Biochemist: What surface does this minibinder cover on the ribosomal-protein-alanine N-acetyltransferase of Parendozoicomonas haliclonae?

Target: MHLDNLPGDYNSPEDIQEKIKTNEFIDNEKHVAVVACSQDRVIGFLLGNIWERKSWILQNRSIANIIDLAVEEEFQGNGIGKKLLTEFEQQVKSIGVEEIWVEIYAFNERAVAFYQSCGIKPLIHIGQKKL

Starting binder: MKLYRLTQTEDAIILTDDDGQRFVLVEFLPDGTPRPVPPSPGPSPIGRRLQRAVAPSPTLEGILAELARD

Computed backbone of the complex, before any changes:
Amino acid sequence: MHLDNLPGDYNSPEDIQEKIKTNEFIDNEKHVAVVACSQDRVIGFLLGNIWERKSWILQNRSIANIIDLAVEEEFQGNGIGKKLLTEFEQQVKSIGVEEIWVEIYAFNERAVAFYQSCGIKPLIHIGQKKL
Amino acid sequence: MKLYRLTQTEDAIILTDDDGQRFVLVEFLPDGTPRPVPPSPGPSPIGRRLQRAVAPSPTLEGILAELARD
């Protein structure tokens, strides 16, 4: 059933399909995700967004930021996280992104070790002091 | 295990399956209003599951949150 509540004044389905065929939508990507599936069950995903860093001194750069990476507990330890990240890297690199960022709480030793094993190096240290 | 790509643009949320075929899951009207797209012939079983996940919240984050409930 076609859920068409707004007559005629939106992008037509044919226009969107043509953009998909020509990969034109890549230049307008704002969020991307990779989903891992075993037989028809989703067992993990990586969610990211793409944003531009603008500088009046330096050239603009697109950055892919990892928002969330999750693998179902029973499937952890099988390299799925690395496969998700590798696919995400290929996807964002194909549209011209040159760097990936992720925020990792320092106390999360497992996440730190995982991302380091994937070649992600520390960029900034954010210190905290509770009063 | 198979990997699927989801992308969200100003115009749509799009699934790219393992074979590289693309399916629209959500269309966005010019004012930003989301319109879920009914399943068409051809999307995989996982594509149909993702389309059903759209109804609660038609954003990538919402779709993934719905999938994580299982």

Structural biologist: A sheet edge and its surroundings. The binder's first strand pairs with target residues H31 to C37, beside the target helix bearing K83, E87 and Q91. Its second helix covers the target's V42, F45 and L47. All structures and outcomes here are computed, and none is confirmed by experiment.

Biochemist: What happens when the binder takes K2V, R5Y and R35Q?

Structural biologist: It ranks about the same, so the start remains the baseline. On the first strand, Y5 trades a salt bridge with target E87 for packing against V32. V2 keeps the backbone bond to target C37, and position 35 has no lasting contact.

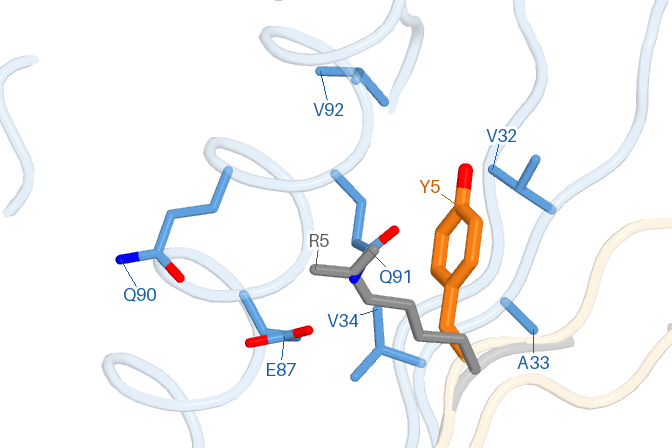
R5Y near target V32, E87 and Q91, with the old side chain gray, the new orange and the target blue. Here and below, any dashes link polar atoms that lie close in one sampled model; the text follows the consensus of the predictions, so the two can differ.

Biochemist: And T7Y with L64Y?

Structural biologist: Predicted affinity falls. Position 7 only grazes the target either way. On the second helix, Y64 hydrogen-bonds to target H31 but leaves F45, and the binder shifts. Tyrosine may fit this hydrophobic patch poorly.

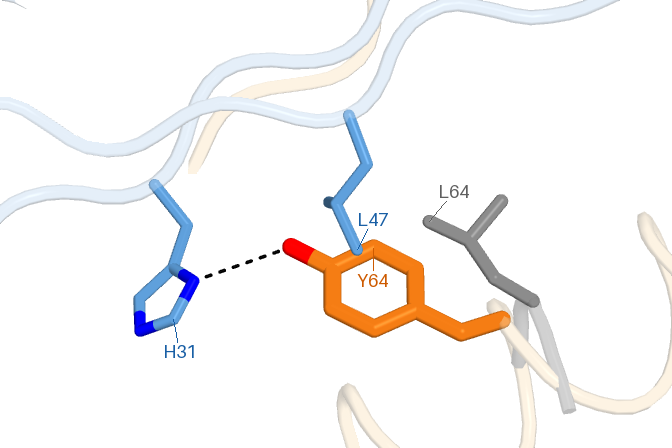
L64Y beside target H31 and L47, with the old binder overlaid on the new pose.

Biochemist: What about M1L and L60R?

Structural biologist: That ranks worse. At the binder's tip, L1 loses target I43 and I80. On the second helix, R60 gives up target H31 and V32 and reaches I67. Either mutation could be responsible.

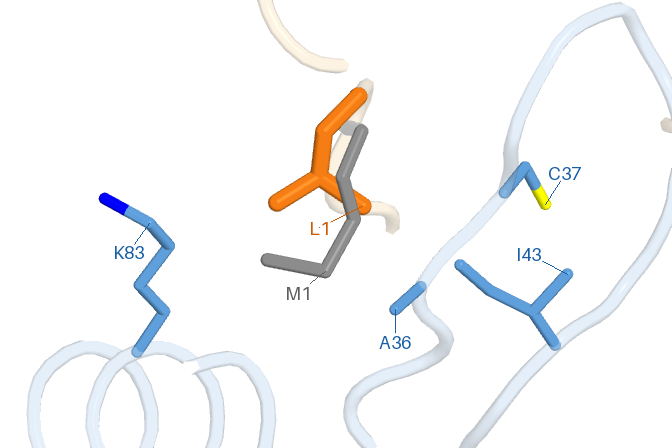
M1L, overlaid near target A36, I43 and K83.

Biochemist: How do R5V, E61R and A68M fare?

Structural biologist: They are predicted to strengthen binding, and all join the baseline. V5 replaces the salt bridge to target E87 with packing. R61 settles against target L47, and M68 reaches the target's L3, V42 and F45, where alanine hardly touched. Added hydrophobic burial plausibly helps, though the credit cannot be divided.

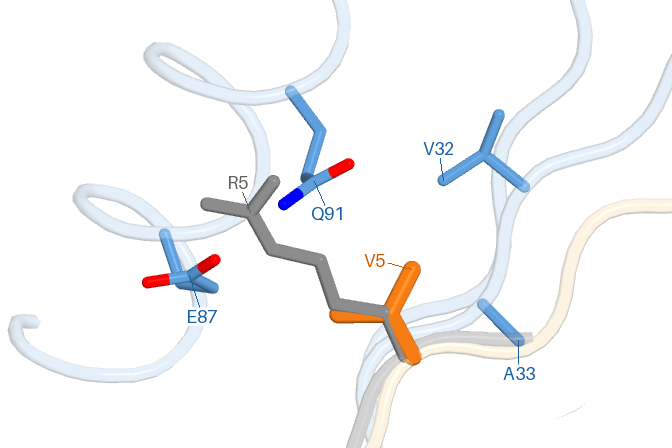
R5V, overlaid near target E87 and Q91.

Biochemist: Then V5S with M68Y?

Structural biologist: The design is less likely to bind, by the model. S5 exchanges packing for a hydrogen bond to target Q91. Y68 leaves the target's L3 and V42 and bonds to its E72 backbone. The new bonds apparently don't repay the lost packing.

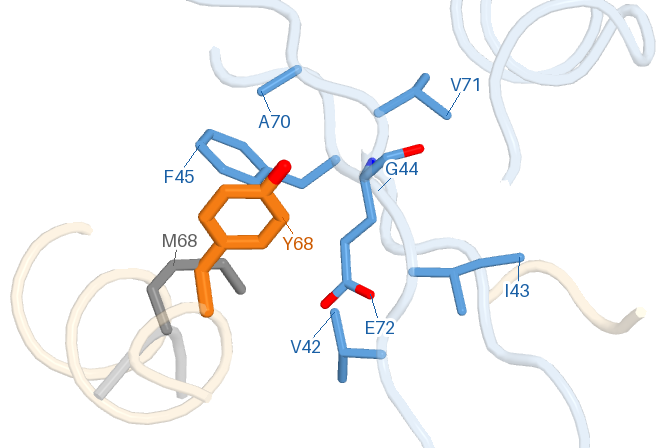
M68Y among target V42, F45, A70 and E72.

Biochemist: Suppose M1L comes with P45K?

Structural biologist: Predicted affinity holds level, and the baseline stays. L1 again loses target I43 and I80, while K45, on the first helix, lies against target D40 as proline did. That suggests L60R was the costlier mutation earlier.

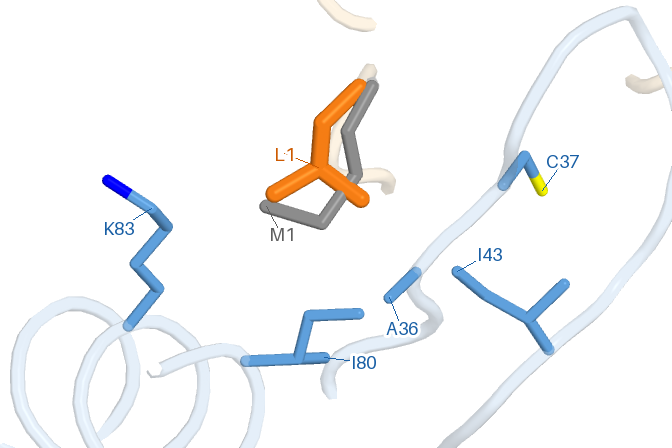
M1L beside target A36, I43, I80 and K83.

Biochemist: What do Y4F and T9W do?

Structural biologist: The ranking hardly moves, so neither is kept. F4 retains the backbone bond to target V35 and packs against V35 and C37, so the hydroxyl seems dispensable. Further along the strand, W9 adds target I95 without evident benefit.

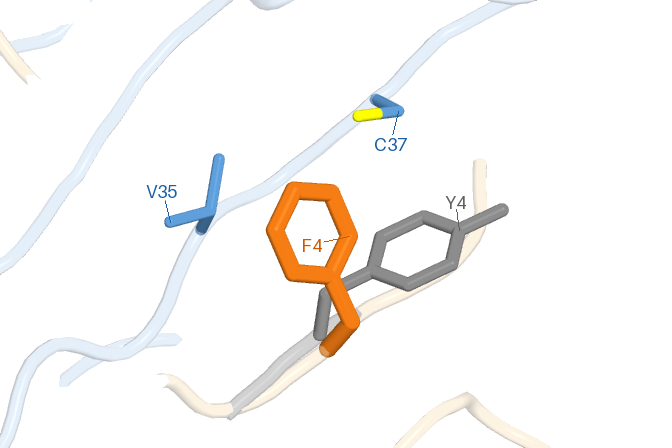
Y4F next to target V35 and C37.

Biochemist: And the step with M1I and V5Y?

Structural biologist: It is predicted to weaken binding. I1 holds target I43 and I80 but loses A36 and K83, whereas flexible methionine spans them all. Y5 moves from target E87 to V32, which may also cost something.

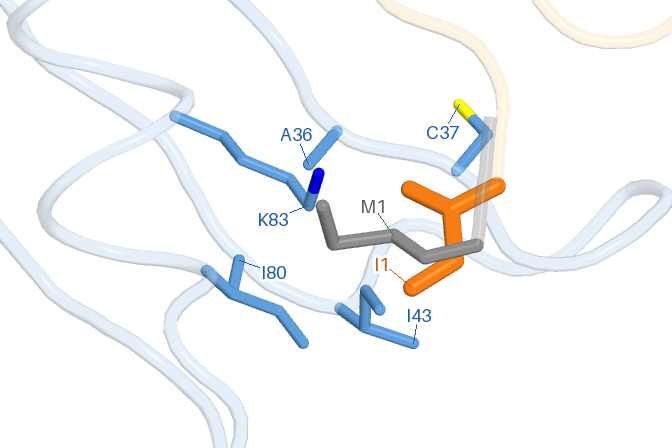
M1I near target A36, I43, I80 and K83.

Biochemist: What of L6E with L60V?

Structural biologist: Predicted affinity falls sharply. V60 has no stable contact, the binder shifts, and its Q8 loses the backbone bond to target H31. E6 still pairs with target A33, but placing a carboxylate against that nonpolar spot is probably expensive.

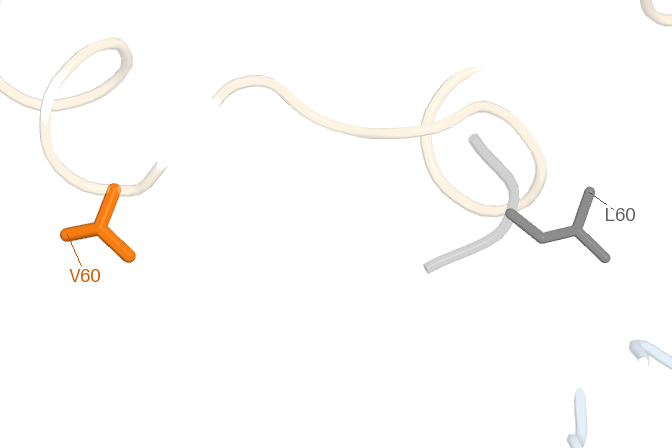
L60V, overlaid on the new pose, with no target residue near enough to draw.

Biochemist: How about L3Y and L60F?

Structural biologist: They rank level with the baseline, which stands. Y3 swaps target V34 and E87 for K83 and L84, and F60 keeps leucine's partners. Both sites appear to tolerate a ring.

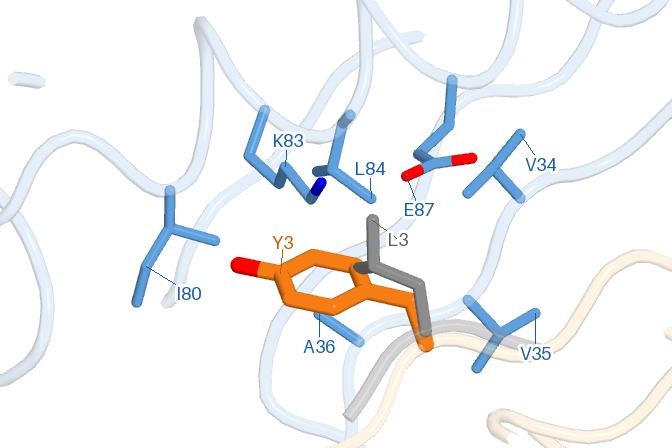
L3Y among target V34, A36, K83, L84 and E87.

Biochemist: And L6I with R61A?

Structural biologist: Predicted binding is essentially unchanged, and neither carries forward. I6 preserves the backbone bond to target A33. A61 lets go of target L47, hinting that this arginine contributes little.

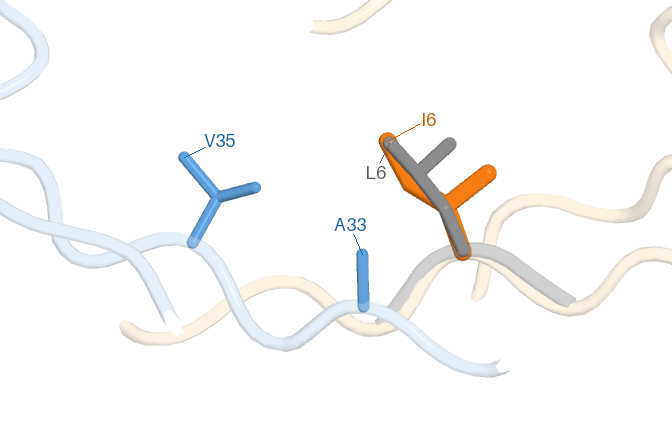
L6I beside target A33 and V35.

Biochemist: What follows from L3V and L60Q?

Structural biologist: The design ranks far worse. The shorter V3 loses target V34 and A36. Q60 hydrogen-bonds to target H31 but abandons V32 and A33. Losing nonpolar packing at both sites is a likely cause.

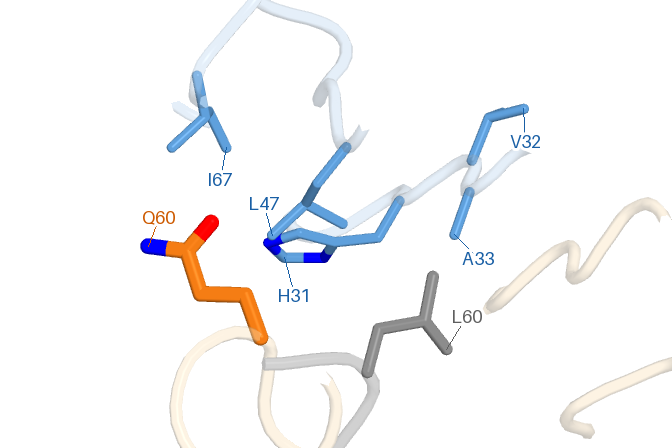
L60Q near target H31, V32, A33 and L47.

Biochemist: What about Q8E and P39E?

Structural biologist: Predicted affinity rises, and both enter the baseline. E8 keeps its backbone pairing with target H31 and adds packing and hydrogen bonding there; a carboxylate is a good partner for histidine. The binder's E39 sits in a loop without steady contact, so E8 is the likelier contributor, though it isn't isolated.

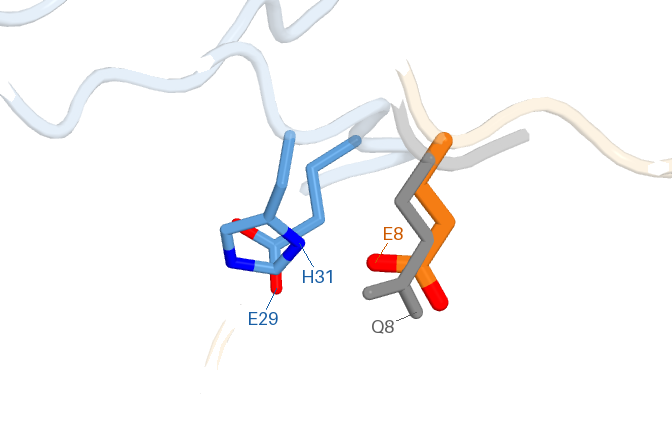
Q8E beside target E29 and H31.

Biochemist: Then V5R with G42R?

Structural biologist: That ranks worse. R5 restores the salt bridge to target E87, while the binder's loop residue R42 finds no partner and its M68 loses target V42. An exposed ion pair may be worth less here than valine, which suits a strand.

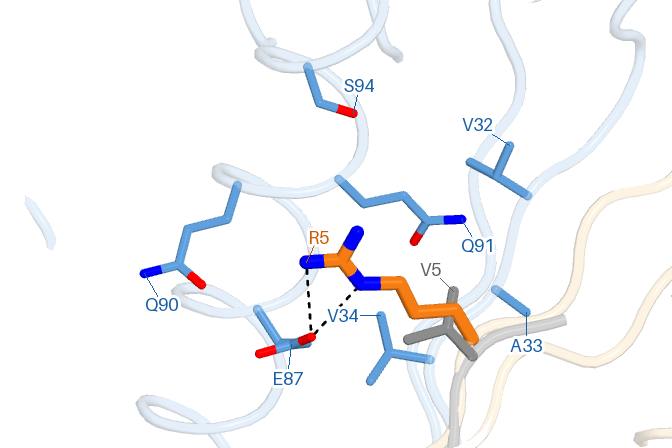
V5R near target V34, E87 and Q91.

Biochemist: And E8G with I46G?

Structural biologist: By the model, binding is far less likely. G8 keeps only the backbone bond to target H31, and position 46, in the first helix, merely brushes the target before and after. Glycine may also loosen both strand and helix, which contacts alone wouldn't show.

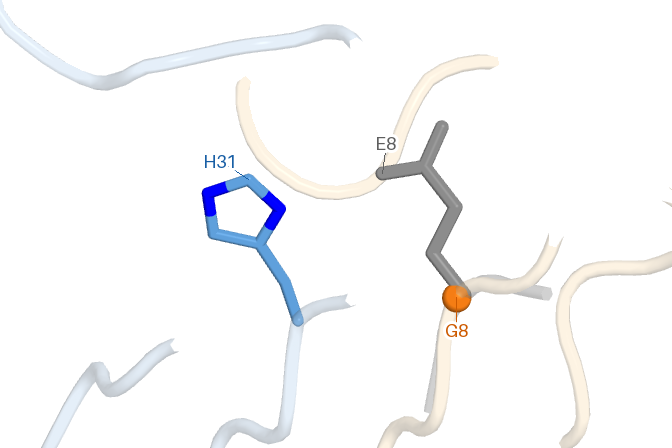
E8G, overlaid beside target H31.

Biochemist: How do E8F and L60K compare?

Structural biologist: Predicted affinity drops. F8 rests on target H31 without glutamate's extra hydrogen bond. K60 leaves target H31 and V32 for I67, much as arginine did.

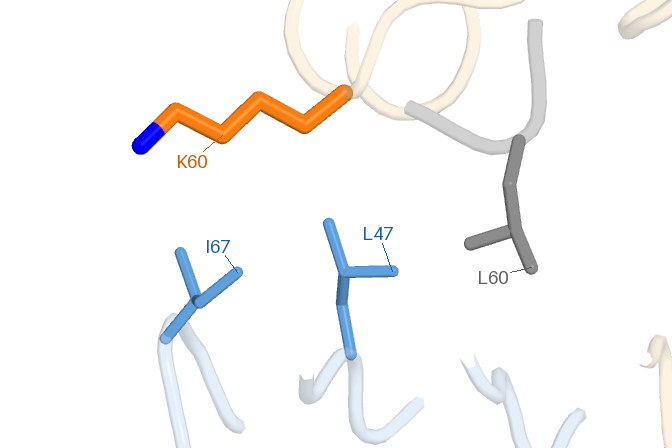
L60K, overlaid near target L47 and I67.

Biochemist: What about L6I with L60A?

Structural biologist: This step ranks better and becomes the baseline. I6 keeps the backbone bond to target A33, and A60 retains target H31 but not V32. Elsewhere, binder V5 gains target V34, and binder E8 gains target K30 and a bond to the H31 backbone. L6I changed little alongside R61A, so perhaps alanine lets the strand settle, but the contacts don't establish that.

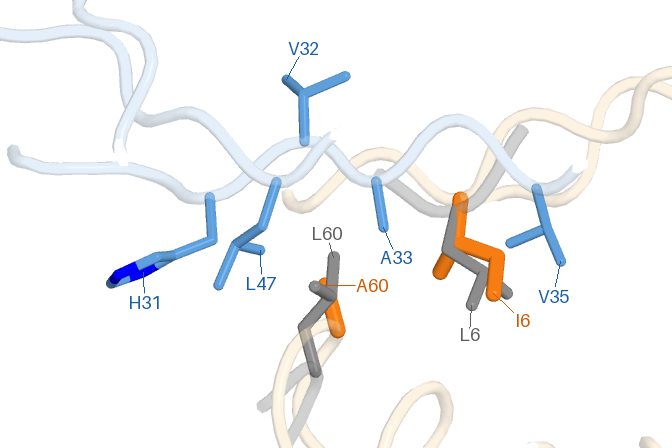
L6I and L60A among target H31, V32, A33, V35 and L47.

Biochemist: Which design is best overall?

Structural biologist: That one, carrying R5V, L6I, Q8E, P39E, L60A, E61R and A68M. It ranks far better than the start, and its interface is confidently predicted.

Final binder: MKLYVITETEDAIILTDDDGQRFVLVEFLPDGTPRPVPESPGPSPIGRRLQRAVAPSPTARGILAELMRD

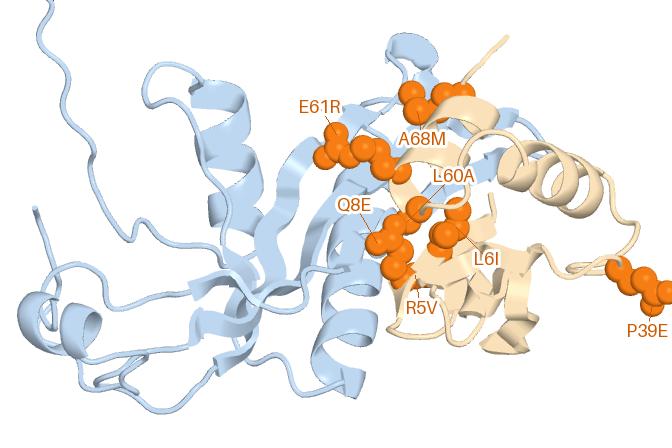
The final complex, with the target pale blue, the binder pale orange and the mutated side chains as orange spheres.

Biochemist: So what does this target want from a binder?

Structural biologist: The predictions favor a strand whose positions 2, 4, 6 and 8 pair with the target backbone at C37, V35, A33 and H31. Along it, they favor methionine at 1, leucine at 3, valine at 5, a hydrophobic residue at 6 and glutamate at 8. On the second helix, they favor alanine at 60, at least alongside I6, with leucine at 64 and methionine at 68 covering target V42, F45 and L47.

They disfavor long polar side chains at 60, and tyrosines at 64 or 68 that trade hydrophobic contacts for hydrogen bonds. The steepest predicted losses come from L6E with L60V, L3V with L60Q, and glycines at 8 and 46. Because the mutations come in groups, each single-position preference remains an inference.